The target was a universal stress protein from Caenimonas.

Target sequence: MHFDRILVAFDGSPAAELGLREAVRLAQQHRGRLRLIHVMDELAWTNGFETAAAWLDDVQPRMRRAGEALLARGCAAAAAHGVAADSKLVAPTLDRVCEEVAREALAWPADLIVAGCESRTGMDRLLLGNEAEQIARHAPVPVLLVKDTSRHAPLAAFEISHSAKGTAS

Starting nanobody (VHH), numbered sequentially along the chain: QVQLVESGGGLVQAGGSLRLSCAASGSISRALNAGWYRQAPGKQRELVAAINRLGIINYADSVKGRFTISRDNAKNTVYLQMNSLKPGDTAVYYCNLLYVYRGSANDYWGQGTQVTVSS

Predicted structure:
């Protein structure tokens, strides 16, 4: 298995930053390159009162600029470690984040997806789900899930996710 | 594309209750926001209540504690339960859904339903 083209799901969260770090390490070892993908989350930006005009004129430009800045920082971090990286910013769609990531993994193509996995419990897990687990479930290629466990030893850098059921929900 | 039909309006005495329903012709699960607005004669349309995809709700100050918005994604319906009605609540009530898709944003509005509160 070669890690020449690594797709990194990147939302700027602490877990995603750890995921990026591990993706950079793998790309260094295998002389690979990265693509960072960010799917914009309209729910994080709405106040519940916007008209379509207010959304298009104010919220959407701010959301786009934030996503562009986020991806630029991630690509710069990879470049600082000698790893070639580019990015893709995805506008909100009817499809889920995992479907957009899977689509990009096929189109680019990727031979590995890296995603950060936050530890969530209780109602947050039930209501919001776990994007990283859904990415692994729907992925057309191997997935490395990197957990943010600040009080635990880091996950092994080469832990390969299962493409089948078996991840924590 | 999405058509909205409000129902449940009518004449009611002050202190009474009404439940408005907004039936959508398509899925509401992907609507970013759902809301109820009202417009009294000679006044501008004002927000009454809104609920987003995560279930976060916002009410106008004038209706807090008396009105309750909810959405049922399985039935593609948005509800407004109106309790302790006052003559000042008399207006045409409109349902609104906001969808965001691939850089576009679209508001859909119903035709409105009349609510009249007599003293």
């Amino acid at each position: 298995m070669h890690f020449d083209r690594i797709l990194v799901a990147f939302d700027g969260s602490p877990a995603a930053e750890l995921g990026l770090r591990e993706a950079v390490r793998l790309a260094q070892q295998h002389r690979g390159r990265l693509r960072l993908i960010h799917v914009m989350d309209e729910l994080a930006w709405t106040n519940g009162f916007e008209t379509a005009a207010a959304w298009l004129d104010d919220v959407q430009p701010r959301m786009r600029r934030a996503g562009e800045a986020l991806l630029a920082r991630g690509c710069a971090a990879a470049a600082a470690h000698g790893v070639a990286a580019d990015s893709k910013l995805v506008a909100p769609t009817l499809d889920r984040v995992c479907e957009e990531v899977a689509r990009e993994a096929l189109a680019w193509p990727a031979d590995l997806i890296v995603a950060g996995c936050e530890s969530r419990t209780g109602m947050d897990r039930l209501l919001l789900g776990n994007e990283a687990e859904q990415i692994a479930r729907h992925a057309p290629v191997p997935v490395l899930l990197v957990k943010d466990t600040s009080r635990h030893a880091p996950l092994a850098a080469f832990e390969i996710s299962h493409s089948a059921k078996g991840t924590a929900s | 594309q999405v058509q909205l039909v409000e129902s449940g309006g009518g004449l009611v005495q002050a202190g009474g209750s009404l439940r408005l329903s907004c039936a959508a012709s398509g899925s509401i699960s992907r609507a970013l926001n759902a809301g109820w607005y009202r417009q009294a004669p000679g006044k501008q349309r004002e927000l009454v209540a809104a609920i987003n995809r995560l279930g976060i709700i916002n009410y106008a100050d004038s209706v807090k504690g008396r009105f309750t918005i909810s959405r049922d994604n399985a039935k593609n319906t948005v509800y407004l339960q109106m309790n302790s009605l006052k003559p000042g609540d008399t207006a045409v009530y409109y349902c609104n859904l906001l969808y965001v898709y691939r850089g576009s944003a679209n508001d859909y509005w119903g035709q409105g339903t009349q609510v009249t509160v007599s003293s």

All structures and binding effects described here were predicted by computer rather than measured.

## Mutant 1: N52R/L54R

The starting nanobody was the first reference. In its CDR2, N52 grazed target T46 and L54 rested against target L43. Predicted binding for N52R/L54R was stronger, and this mutant became the reference.

R52 hydrogen-bonded to target T46 and the L43 backbone and reached N47 and G48, while R54 kept the L43 contact. These additions may have outweighed hydrogen bonds lost elsewhere, though neither swap was tried alone.

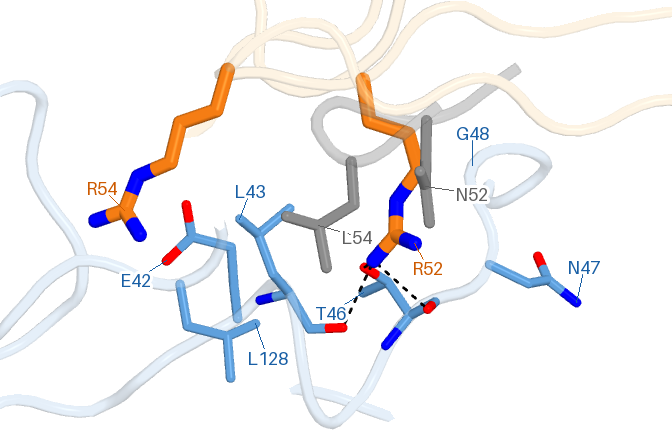
N52R/L54R, with old side chains in gray, new ones in orange, and target residues including L43, T46, N47 and G48 in blue. Here and below, any dashes link polar atoms that lie close in one sampled model; some don't hold up in repeat predictions, and the text doesn't count them.

## Mutant 2: L98G

In CDR3, L98 lay against target E50, T51 and A52. With L98G, binding was expected to be far poorer, and the reference stayed. No reliable bound arrangement emerged. Glycine has no side chain to cover this patch and may also have loosened CDR3.

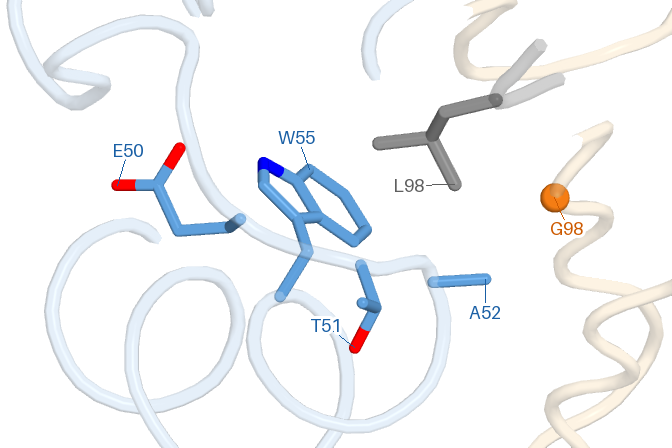
L98G beside target E50, T51, A52 and W55.

## Mutant 3: L32I/N58F

L32 in CDR1 touched target E42 and W55, and N58 in CDR2 touched target F49. Under L32I/N58F, computed affinity dropped sharply, so neither swap was kept. The binder could not be placed with confidence. Isoleucine's branching near the backbone or phenylalanine's bulk may have spoiled the fit.

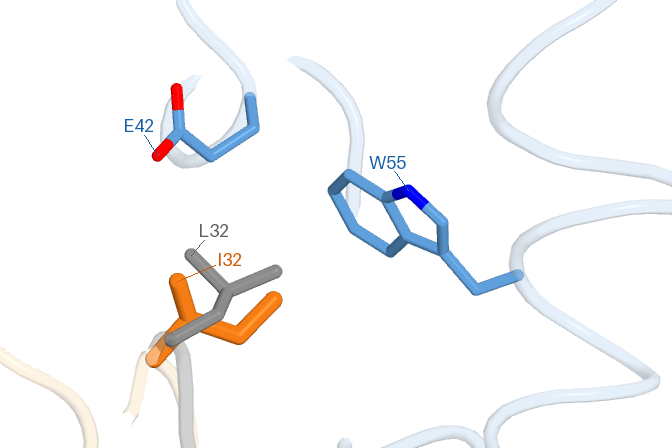
L32I with target E42 and W55.

## Mutant 4: R52T/Y101F/R102K

Binder R52 hydrogen-bonded to target L43 and T46. In CDR3, Y101 had no consistent partner and R102 only brushed target P92. Against the reference, R52T/Y101F/R102K ranked higher for predicted binding and replaced it.

T52 rested on target T46, F101 covered T93 and L94, and K102 touched T93 and formed a backbone-to-backbone hydrogen bond with P92. Binder L32 and N33 regained target T46, and binder N58 bonded to the target N47 backbone. The smaller threonine may have let its neighbors settle, but the credit cannot be divided among the swaps.

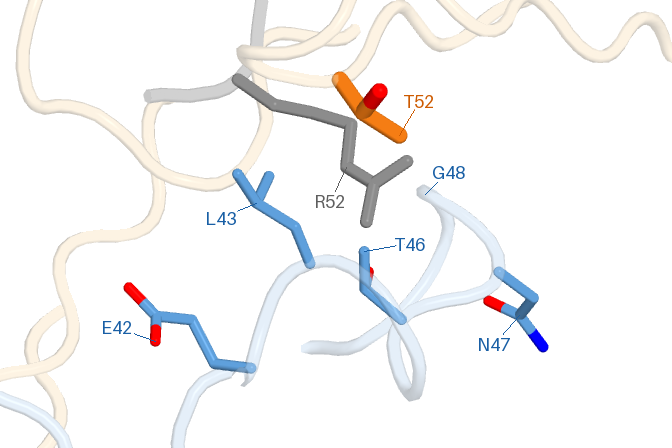
R52T among target L43, T46, N47 and G48.

## Mutant 5: N33L/R54Y

N33 in CDR1 hydrogen-bonded to target T46 and E50, and binder R54 now formed a salt bridge with target D41. Modelled binding for N33L/R54Y seemed far weaker, and the reference stood. There was no dependable complex to inspect, but leucine's side chain cannot hydrogen-bond and tyrosine lacks arginine's charge, so either swap could have hurt.

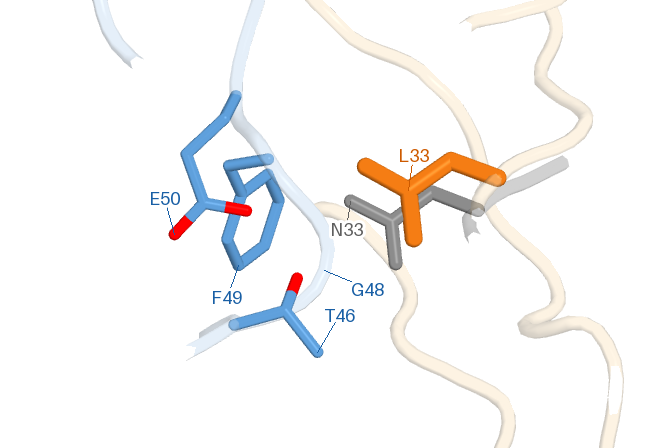
N33L near target T46, G48, F49 and E50.

## Mutant 6: N33R/K102M

Binder N33 sat against target G48 while bonding to T46 and E50, and binder K102 met target P92 and T93. With N33R/K102M, binding was predicted to fall steeply, and the pair was discarded. No convincing placement was found. Methionine could in principle keep a backbone bond, making the bulky arginine the likelier cause.

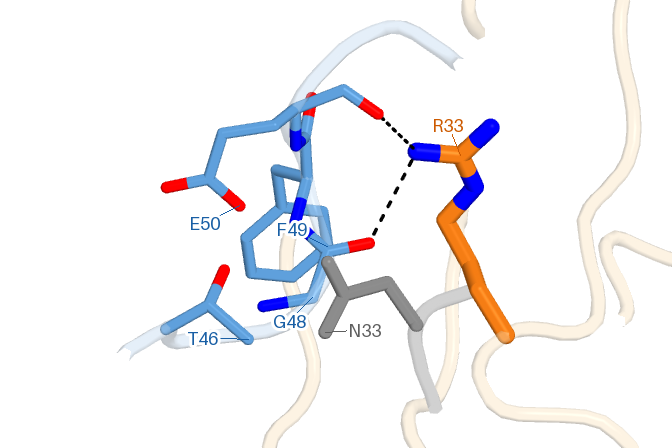
N33R near target T46, G48, F49 and E50.

## Mutant 7: R54E/N58D

Binder R54 paired with target D41, while N58 contacted target F49 and the N47 backbone. Predicted binding strength for R54E/N58D was far below that of the reference, which was retained. The bound arrangement was uncertain. Glutamate may have repelled target D41, and aspartate may have been costly to bury beside F49.

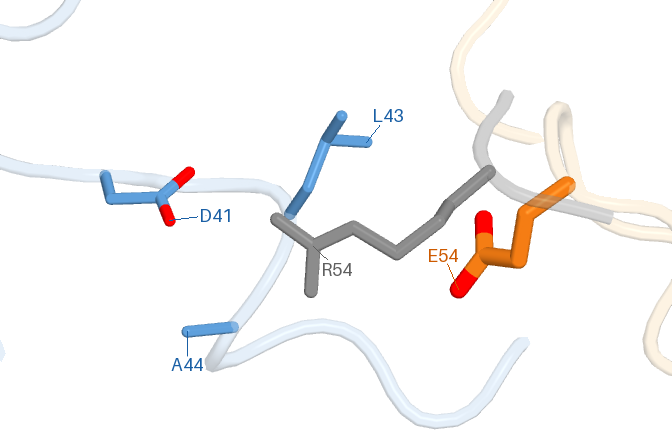
R54E with target D41, L43 and A44.

## Mutant 8: G103D

In CDR3, G103 hydrogen-bonded through its backbone to target Q60. With G103D, binding was expected to be better, and this mutant became the reference.

D103 hydrogen-bonded to Q60 and added a salt bridge to R64, both in a helical part of the target. The gain belonged to this lone swap, probably because it placed a negative charge within reach of a positive one.

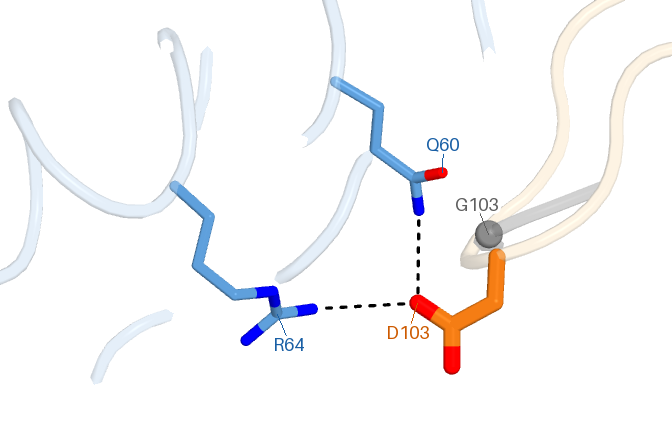
G103D with target Q60 and R64.

## Mutant 9: R30D/L98V

R30 in CDR1 touched target L94 and hydrogen-bonded to its backbone, while binder L98 lay against target E50 and A52. Under R30D/L98V, computed affinity went down, leaving the reference unchanged.

D30 still touched L94 but lost the hydrogen bond, and V98 traded target E50 for T51. Binder L32 also lost target E42, L43 and T46. Either shorter side chain may have altered how CDR1 sat.

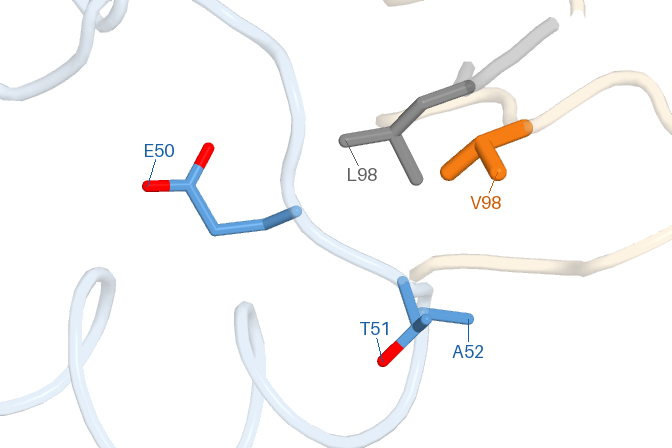
L98V beside target E50, T51 and A52.

## Mutant 10: L32Y/R54S

Binder L32 nestled among target E42, L43, T46 and W55, and R54 contacted target D41 and L43. Compared with the reference, L32Y/R54S ranked far lower for predicted binding and was dropped. No trustworthy complex resulted. Tyrosine may have been too large for the site, and serine could not supply the salt bridge.

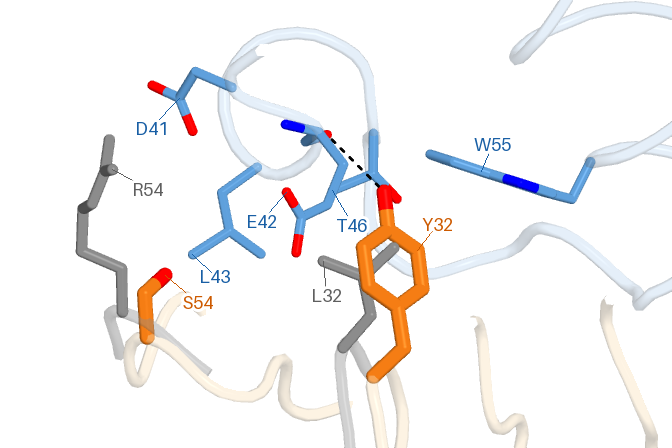
L32Y/R54S with target D41, E42, L43, T46 and W55.

## Mutant 11: N33Q

N33Q lengthened the binder side chain that bonded to target T46 and E50 by one carbon. The mutant came out behind the reference in the predictions and was not kept.

Q33 still bonded to T46, but now engaged the backbones of target G48 and E50. Binder Y37 and A50 both lost contact with target F49. The longer amide seemingly displaced this target loop, suggesting that length mattered as well as polarity.

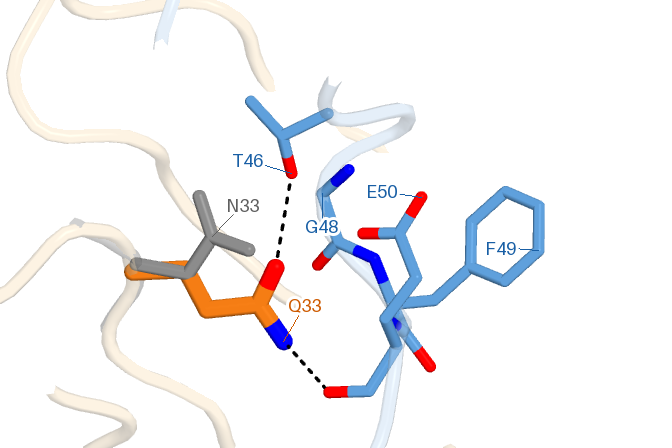
N33Q near target T46, G48, F49 and E50.

## Mutant 12: N33R/K102R/D103G

Binder N33 bonded to target T46 and E50, K102 to target P92, and D103 to target Q60 and R64. With N33R/K102R/D103G in place, modelled binding fell heavily, and the reference held.

No binding geometry could be assigned reliably. D103G removed a useful charge, but both CDR3 swaps restored residues that earlier references had tolerated, so suspicion again fell mainly on R33.

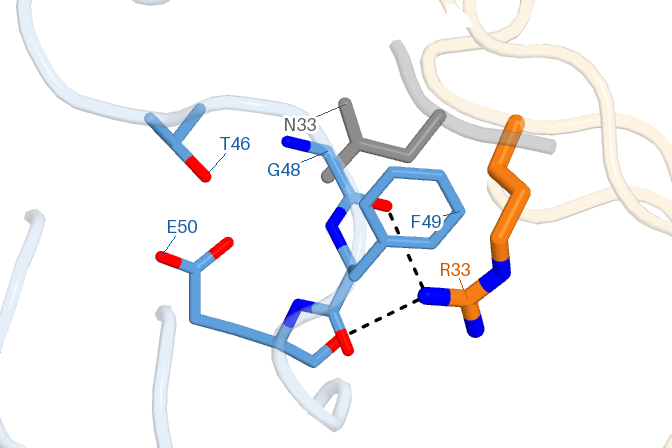
N33R with target T46, G48, F49 and E50.

## Mutant 13: F101L

Binder F101 lay over target T93 and L94. Predicted binding strength for F101L seemed about level with the reference, which kept phenylalanine. L101 touched the same residues, suggesting that a nonpolar side chain sufficed without an aromatic ring.

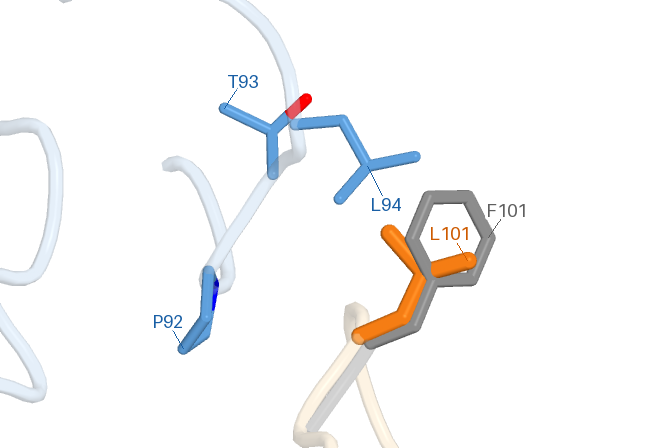
F101L beside target P92, T93 and L94.

## Mutant 14: A105S/D107Y

In CDR3, A105 fitted against target A52, W55 and L56, and D107 hydrogen-bonded to the A52 backbone. With A105S/D107Y, binding was expected to be much poorer, and both swaps were set aside.

The binder shifted, leaving S105 in marginal contact with target A52 and Y107 without a lasting partner. A hydroxyl may have suited the nonpolar patch badly, or tyrosine may have been too bulky to replace aspartate.

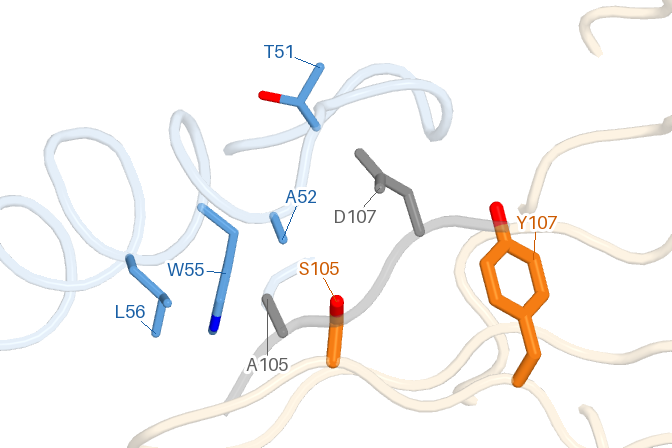
A105S/D107Y with target T51, A52, W55 and L56.

## Mutant 15: R54V/D107W

Binder R54 paired with target D41, and D107 bonded to the target A52 backbone. Under R54V/D107W, computed affinity plunged, so the reference remained. The mutant's placement was too uncertain to read contacts from. Both swaps replaced charged groups with hydrophobic ones, probably forfeiting those polar bonds.

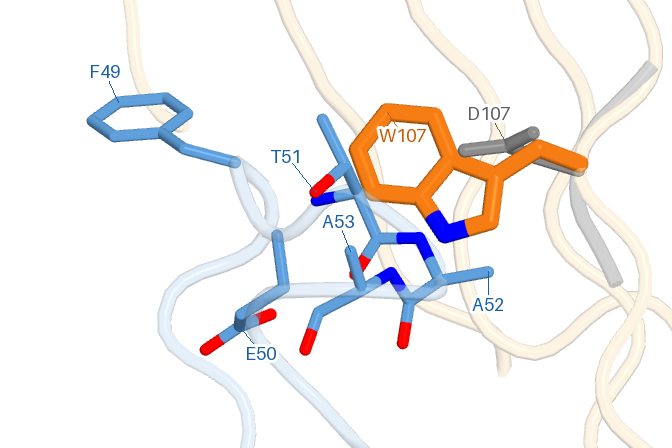
D107W, laid onto the reference's pose, with target F49, E50, T51, A52 and A53.

## What the target wants from a binder

The best design was mutant 8, which carried N52T/L54R/Y101F/R102K/G103D relative to the start. Its predicted binding was far better than the starting nanobody's, and its interface was modelled with moderate confidence.

Final sequence: QVQLVESGGGLVQAGGSLRLSCAASGSISRALNAGWYRQAPGKQRELVAAITRRGIINYADSVKGRFTISRDNAKNTVYLQMNSLKPGDTAVYYCNLLYVFKDSANDYWGQGTQVTVSS

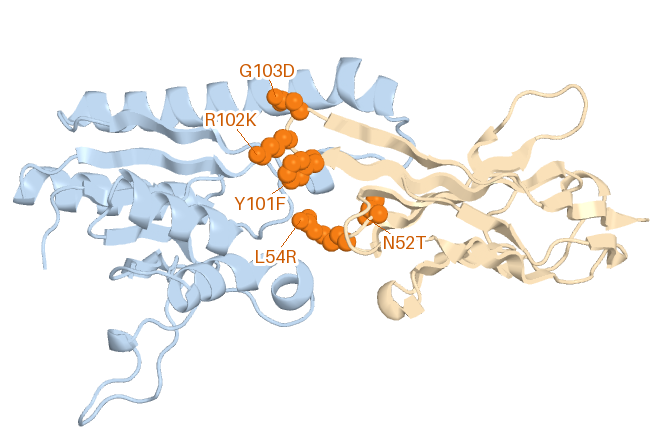
The final complex, with the target in pale blue, the binder in pale orange, and side chains that differ from the start as orange spheres.

The predictions favored complementary charges: binder R53 and R54 facing target E42 and D41, and binder D103 facing target R64. Along the target's T46 to E50 loop, they favored a short amide at binder position 33, accompanied by L32, T52 and N58, with binder Y37, L47 and A50 around target F49.

In CDR3, they favored nonpolar L98, V100 and A105 against the target's A52 and W55 patch, with D107 bonding to the A52 backbone. Phenylalanine or leucine served at binder position 101, while binder R30 and the K102 backbone held the target's P92 to L94 loop.

The predictions argued against lengthening binder N33 or stripping away the L98 side chain. Bulky aromatics at binder positions 32, 58 or 107, serine at 105 and loss of the positive charge at 54 also looked best avoided, although those warnings came only from mutants with several swaps.